An arginine at the very tip of the chain marks one edge of the binding site on the target, a DUF732 domain-containing protein from Synechococcales. Facing this mostly helical surface is a 70-residue minibinder.

Target sequence: MRCLPFSILLSTSASFAQSSLLESVKRNPAEARILCAQFKSMNNNGQSALSPQAIKQLANQRNLSMNNSEILTTYVIGLHCPDVR

Starting binder: NMEGVPPEEKARFIRFGLAVIAEYIEEKKGTGSFPAFKEAVLELFDEYRKELPDNPDLLARIDEVEALLN

Here is the predicted structure of the unmutated complex.
């Protein structure tokens, strides 16, 4: 194939993005604490940090897919702030 | 990121996380976001196991909550 398919590049990027999210949460506690504070602010306003609206907001804020936003939120809560709802 | 935390504090933290995740499993089941949520929980629980590998009661609790994903 003379053309490198665009999908090969996208697949590689998606895989590295997921691995990078977990490692980013583990290695960047300052960013995780910022997200925890954002999630707690949502909870104070009666909104779950894992609600569809919150997941979409984080996706837009961090330029993530909806799937990666779900994954990032779950990692941050479970690793740094399990008192967030 | 849990380096230097005493084991009993790690265990309390993880038990708290398990309780929260268990509630969200019920909420997320049957939704379009469940596959991504389940993937994240499976990896999160593996991280929990690495933090306290010698705590059989906690490991059993992780397995119990993980089974709710099915």

All structures and outcomes here are computed, with a structure predictor's interface score deciding each round in place of an experiment.

At the start, the binder's first helix lays Phe13 and Phe16 against target Pro82, pairs Glu23 with that terminal Arg85, and reaches target Leu50 with Tyr24 and Lys28. Its second helix runs along the target from Asn67 to Leu79. Each round mutates the incumbent, the best binder so far, and is judged against it.

What happens when Asn1→His is combined with Val41→Tyr?

Prediction: The pair ranks worse. At the binder's tip, His1 trades a glancing contact with target His80 for packing on target Lys26, while Tyr41 in the second helix rests more fully on target Thr74. However, binder Tyr24 and Lys28 lose their hydrogen bonds to the target backbone, which may outweigh the new packing.

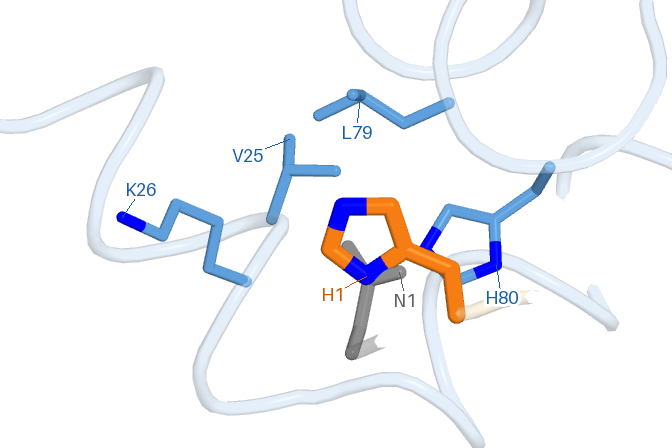
Asn1→His, with the old side chain gray, the new one orange, and target Val25, Lys26, Leu79 and His80 blue. Dashes in these pictures mark polar contacts in a single prediction; the text goes by what most predictions agree on, which may be fewer bonds.

How does Lys28→Ile, in the first helix, fare?

Prediction: It is predicted to destabilize the complex greatly. The lysine forms a salt bridge with target Glu70 and a hydrogen bond to the backbone of target Leu50. An isoleucine side chain can supply neither, a likely reason why the variant cannot be placed reliably.

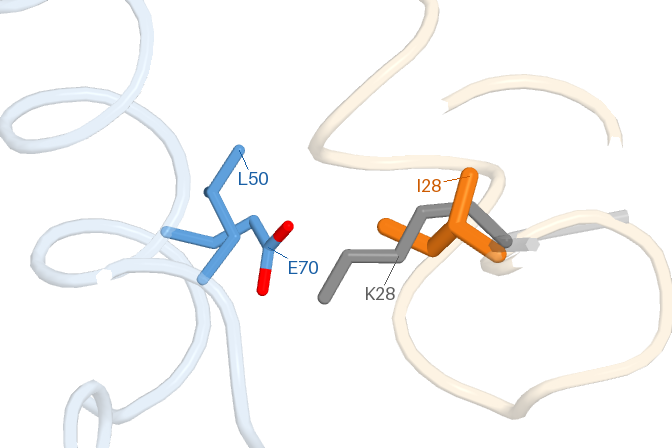
Lys28→Ile, overlaid on the earlier pose beside target Leu50 and Glu70.

What about Lys28→Thr together with Val20→Leu in the same helix?

Prediction: This variant is far inferior by the score, and its placement is uncertain. Binder Val20 only grazes target Pro82, Val84 and Arg85. Threonine is polar but short and uncharged, so the missing salt bridge is again a suspect, although the leucine may contribute.

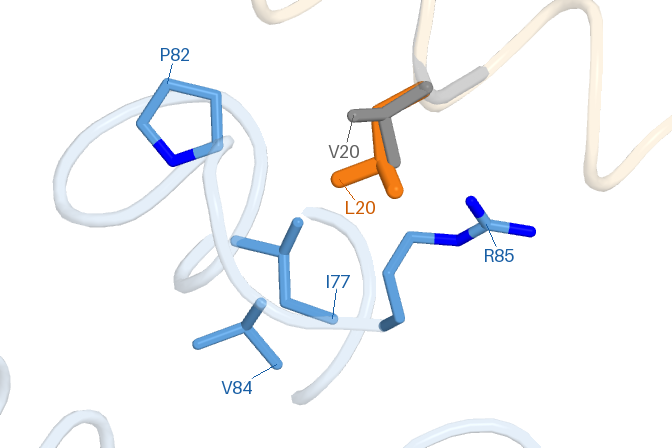
Val20→Leu, overlaid on the earlier pose near target Ile77, Pro82, Val84 and Arg85.

Where do Phe16→Arg and Tyr24→Leu leave the design?

Prediction: They are predicted to weaken binding. Two first-helix rings disappear: Phe16, which lies against target Pro82 and Asp83, and Tyr24, which meets target Leu50 and Arg85. No dependable arrangement emerges, and the effects of the two mutations cannot be separated.

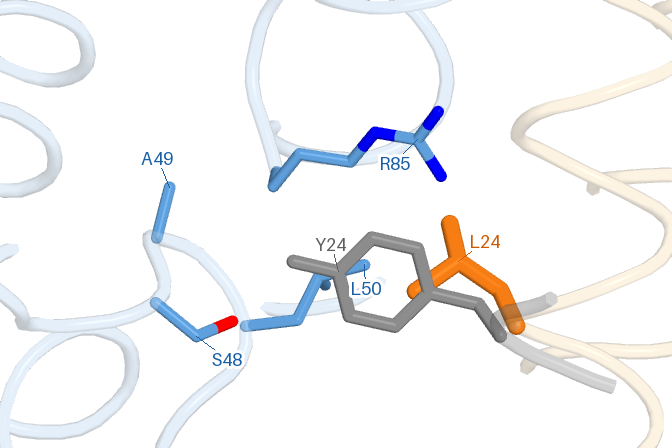
Tyr24→Leu with target Ser48, Ala49, Leu50 and Arg85.

What follows from Ser33→Asn in the loop between these helices, plus Ala36→Ser in the second?

Prediction: The design ranks far worse. In the incumbent, Ser33 brushes target Glu70, and Ala36 sits against target Asn67 and Glu70. Either larger polar side chain might fit poorly, but the modelled complex is too uncertain to show it.

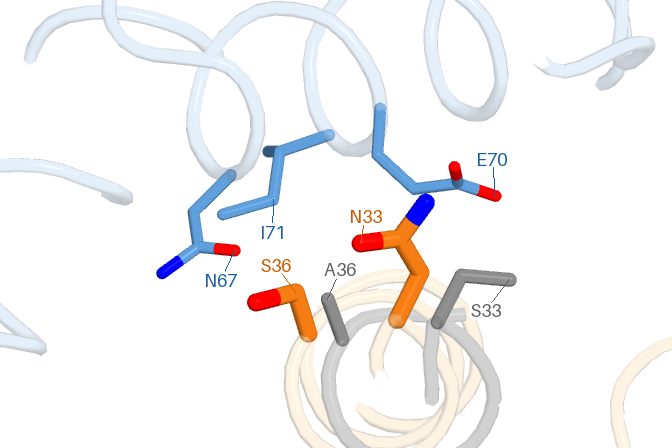
Ser33→Asn and Ala36→Ser near target Asn67, Glu70 and Ile71.

What does Lys10→Arg do in the first helix?

Prediction: The ranking is essentially unchanged, so the starting design remains the incumbent. Both side chains are positively charged, and neither keeps a consistent contact with the target.

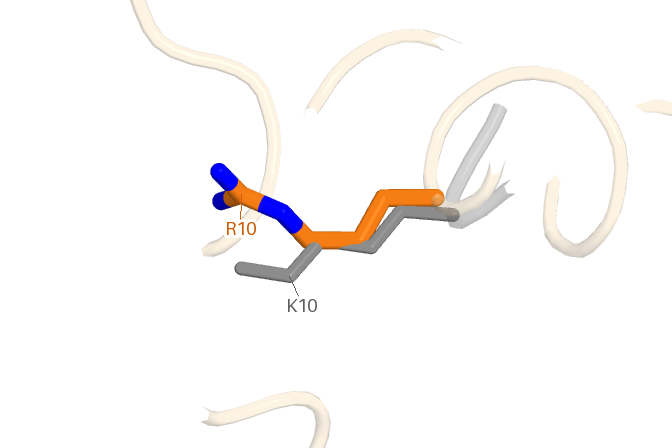
Lys10→Arg, with no target residue near enough to draw.

How does the complex respond to Ser33→Thr?

Prediction: The mutation is predicted to stabilize it greatly and is carried forward. Where serine only skims target Glu70, threonine hydrogen-bonds to it and nestles against both it and target Met66. The added methyl group plausibly supplies packing while orienting the hydroxyl toward the carboxylate. Binder Lys28 also gains packing on Glu70, though Phe16 and Phe37 give up contacts elsewhere.

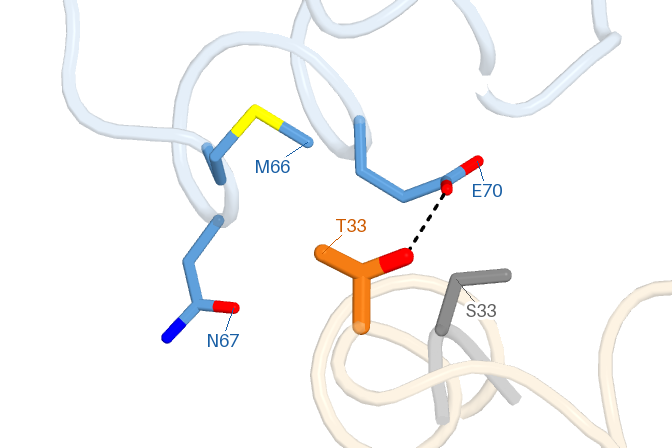
Ser33→Thr with target Met66, Asn67 and Glu70.

What is the effect of Leu44→Arg in the second helix?

Prediction: It is predicted to impair binding severely. Leucine covers target Gly78 and Leu79, where glycine's lack of a side chain lets a nonpolar group approach closely. Arginine would probably bury a charge there, and the variant finds no convincing position.

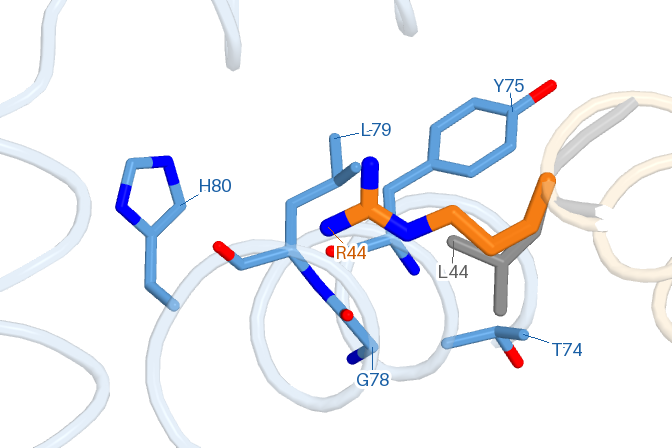
Leu44→Arg, overlaid on the earlier pose near target Thr74, Tyr75, Gly78 and Leu79.

And if Leu44→Glu comes with Ala40→Phe, one helical turn away?

Prediction: The combination ranks far worse, with no trustworthy structure. Binder Ala40 fits among target Ile71, Thr74 and Tyr75, where a ring may be too large, while glutamate brings a charge to the leucine's nonpolar patch. Either could account for the result.

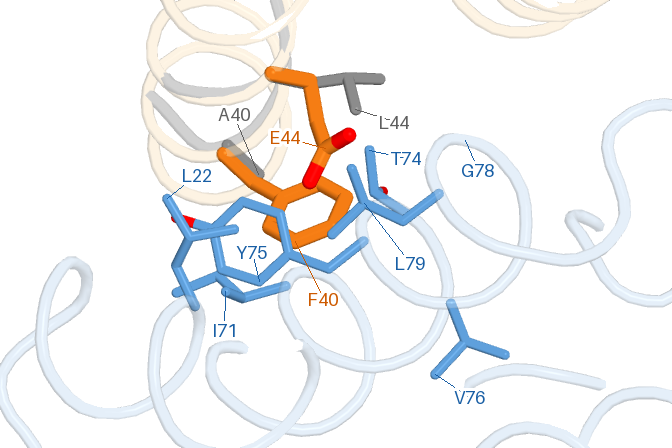
Ala40→Phe and Leu44→Glu, overlaid on the earlier pose near target Ile71, Thr74, Tyr75, Gly78 and Leu79.

How does Tyr24→Lys compare with the incumbent?

Prediction: The two are about level by the score, and tyrosine stays. Lysine preserves the incumbent's hydrogen bond to target Ser48 and its packing on target Leu50, losing the contact with target Arg85. A long side chain with a polar tip apparently serves about as well as the ring.

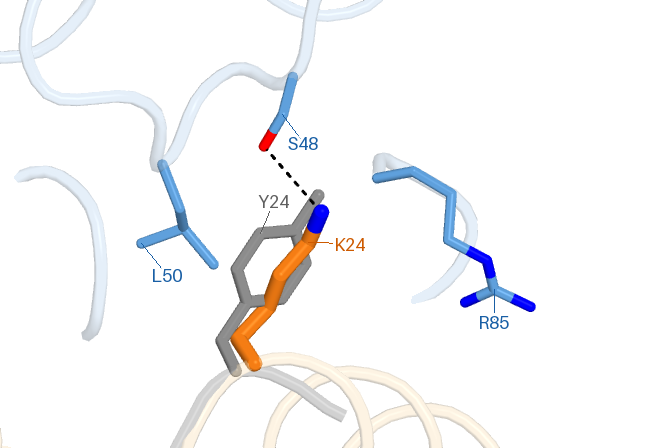
Tyr24→Lys beside target Ser48, Leu50 and Arg85.

What comes of pairing Lys10→Arg with Glu43→Met?

Prediction: The pair is predicted to strengthen binding greatly, and both mutations enter the incumbent. On the second helix, Glu43 packs only against target Tyr75, whereas the flexible, nonpolar methionine also reaches target Gln18, Ser19 and Leu22. Binder Val20 gains contact with target Ile77 too. Arg10 still has no steady partner and made little difference alone, so methionine is the likely cause.

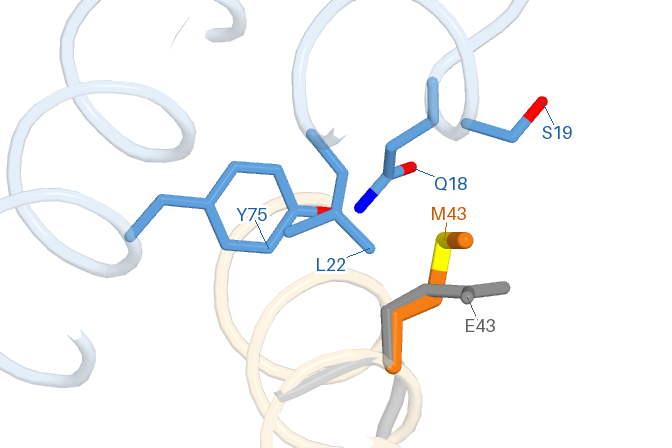
Glu43→Met among target Gln18, Ser19, Leu22 and Tyr75.

Where does Ala36→Tyr rank?

Prediction: It ranks far worse. The incumbent's alanine touches target Asn67 and Ile71. Tyrosine keeps both contacts, hydrogen-bonds to Asn67 and leans on target Glu70. Meanwhile binder Val20, Lys28 and Thr33 lose packing on target Ile77, Glu70 and Met66, respectively, suggesting that the ring shifts the binder despite its local gains.

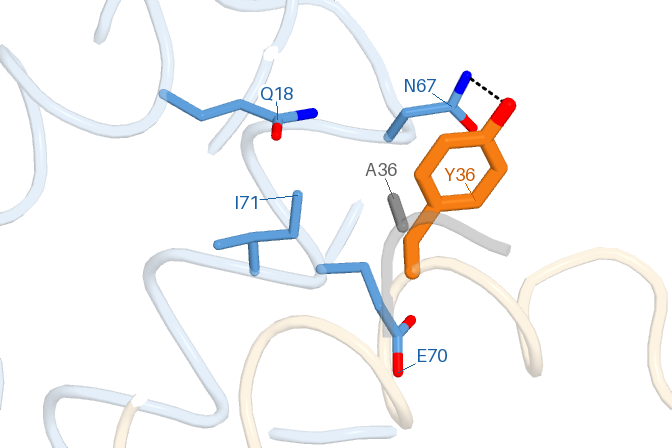
Ala36→Tyr with target Gln18, Asn67, Glu70 and Ile71.

What about Ala36→Ile?

Prediction: This is also far inferior by the score. Isoleucine meets the same target residues as alanine, so its own contacts do not explain the drop. Elsewhere contacts rearrange, with binder Val20 and Lys28 again losing packing and Tyr24 losing its bond to target Ser48. Extra bulk may alter how the helices sit.

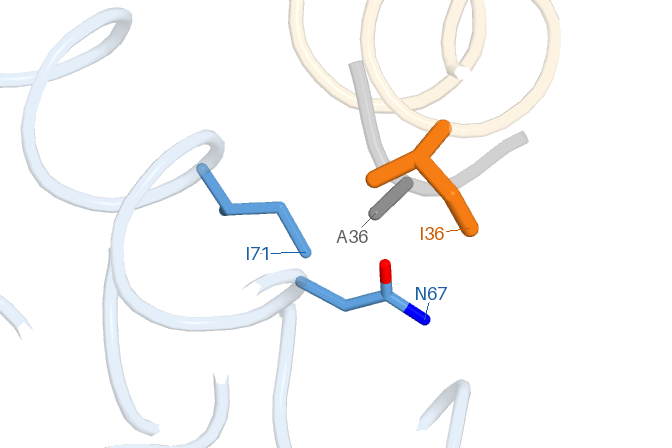
Ala36→Ile beside target Asn67 and Ile71.

How do Glu39→Leu and Leu44→Ala fare together in the second helix?

Prediction: They are predicted to destabilize the complex sharply, leaving its geometry unresolved. Binder Glu39 scarcely reaches target Gln18, while Leu44 lies on target Gly78 and Leu79. Uncovering that patch seems the likelier cause, but neither mutation is tested alone.

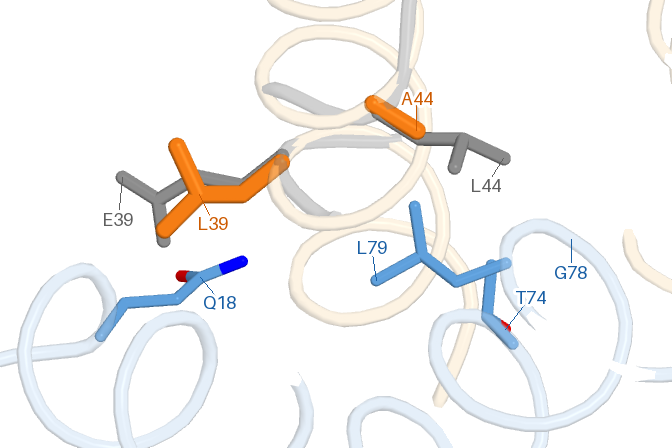
Glu39→Leu and Leu44→Ala, overlaid on the earlier pose near target Gln18, Thr74, Gly78 and Leu79.

What happens with Ala40→Val?

Prediction: Binding is predicted to weaken greatly, and the binder's placement becomes doubtful. The space among target Ile71, Thr74 and Tyr75 appears to admit a methyl group but little more, which would also fit the earlier variant carrying phenylalanine.

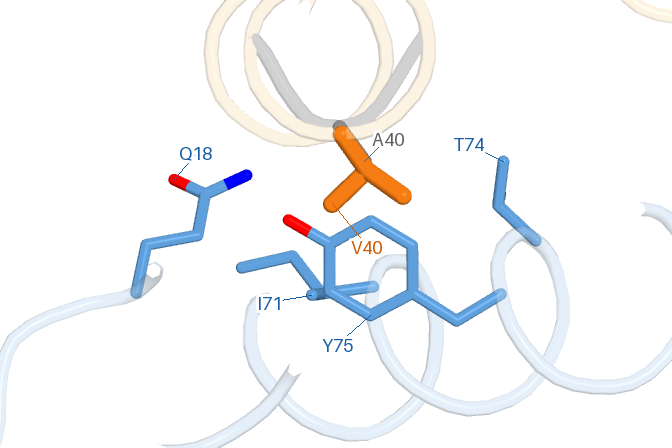
Ala40→Val, overlaid on the earlier pose near target Gln18, Ile71, Thr74 and Tyr75.

What does Met43→Ser do?

Prediction: It is predicted to impair binding heavily. Serine retains contact with target Tyr75 but not with target Gln18, Ser19 or Leu22, and binder Val20 loses its packing on target Ile77. Methionine's advantage therefore seems to come from its reach and nonpolar surface, beyond merely removing glutamate's charge.

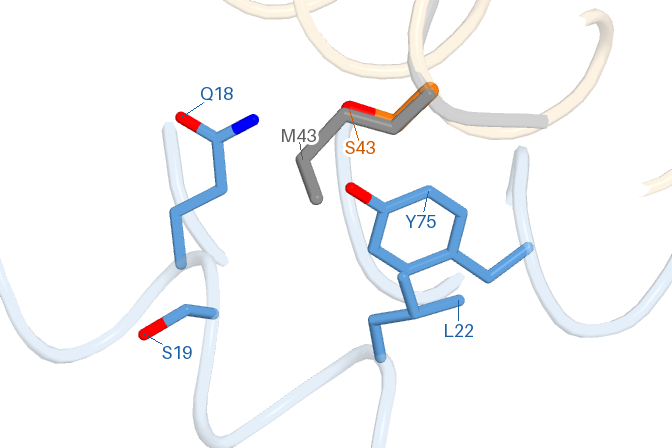
Met43→Ser among target Gln18, Ser19, Leu22 and Tyr75.

The best design overall carries Lys10→Arg, Ser33→Thr and Glu43→Met. It ranks far better than the start, and its interface is predicted with confidence.

Final binder: NMEGVPPEERARFIRFGLAVIAEYIEEKKGTGTFPAFKEAVLMLFDEYRKELPDNPDLLARIDEVEALLN

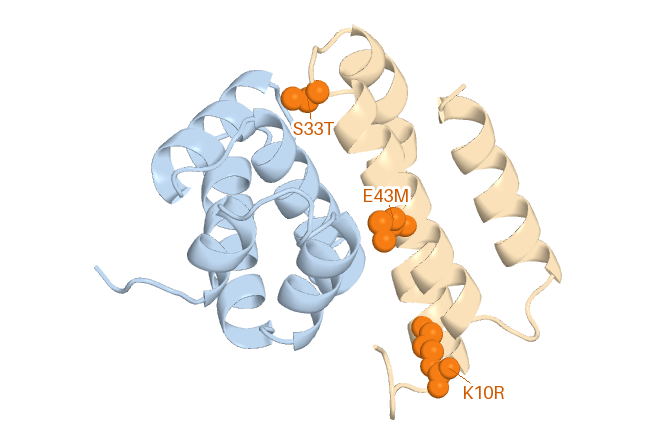
The whole final complex, with the target pale blue, the binder pale orange and the side chains that differ from the start as orange spheres.

Against this target, the predictions favor a binder that engages target Glu70 with both a lysine at position 28 and a threonine at 33. Along the second helix they favor alanines at 36 and 40, close against target Ile71, then a long nonpolar methionine at 43 spanning target Leu22 and Tyr75, and a leucine at 44 over target Gly78 and Leu79. Binder position 24 accepts tyrosine or lysine, and position 10 lysine or arginine.

Binder Phe13 and Phe16 on target Pro82, the salt bridges from binder Glu23 and Glu47 to target Arg85 and Lys26, and the hydrogen bond from binder Tyr48 to the backbone of target Gly78 also support the modelled interface, though none is tested individually. The predictions argue against removing the lysine at 28, adding bulk at 36 or 40, shortening 43 to a small polar residue, or placing a charge at 44.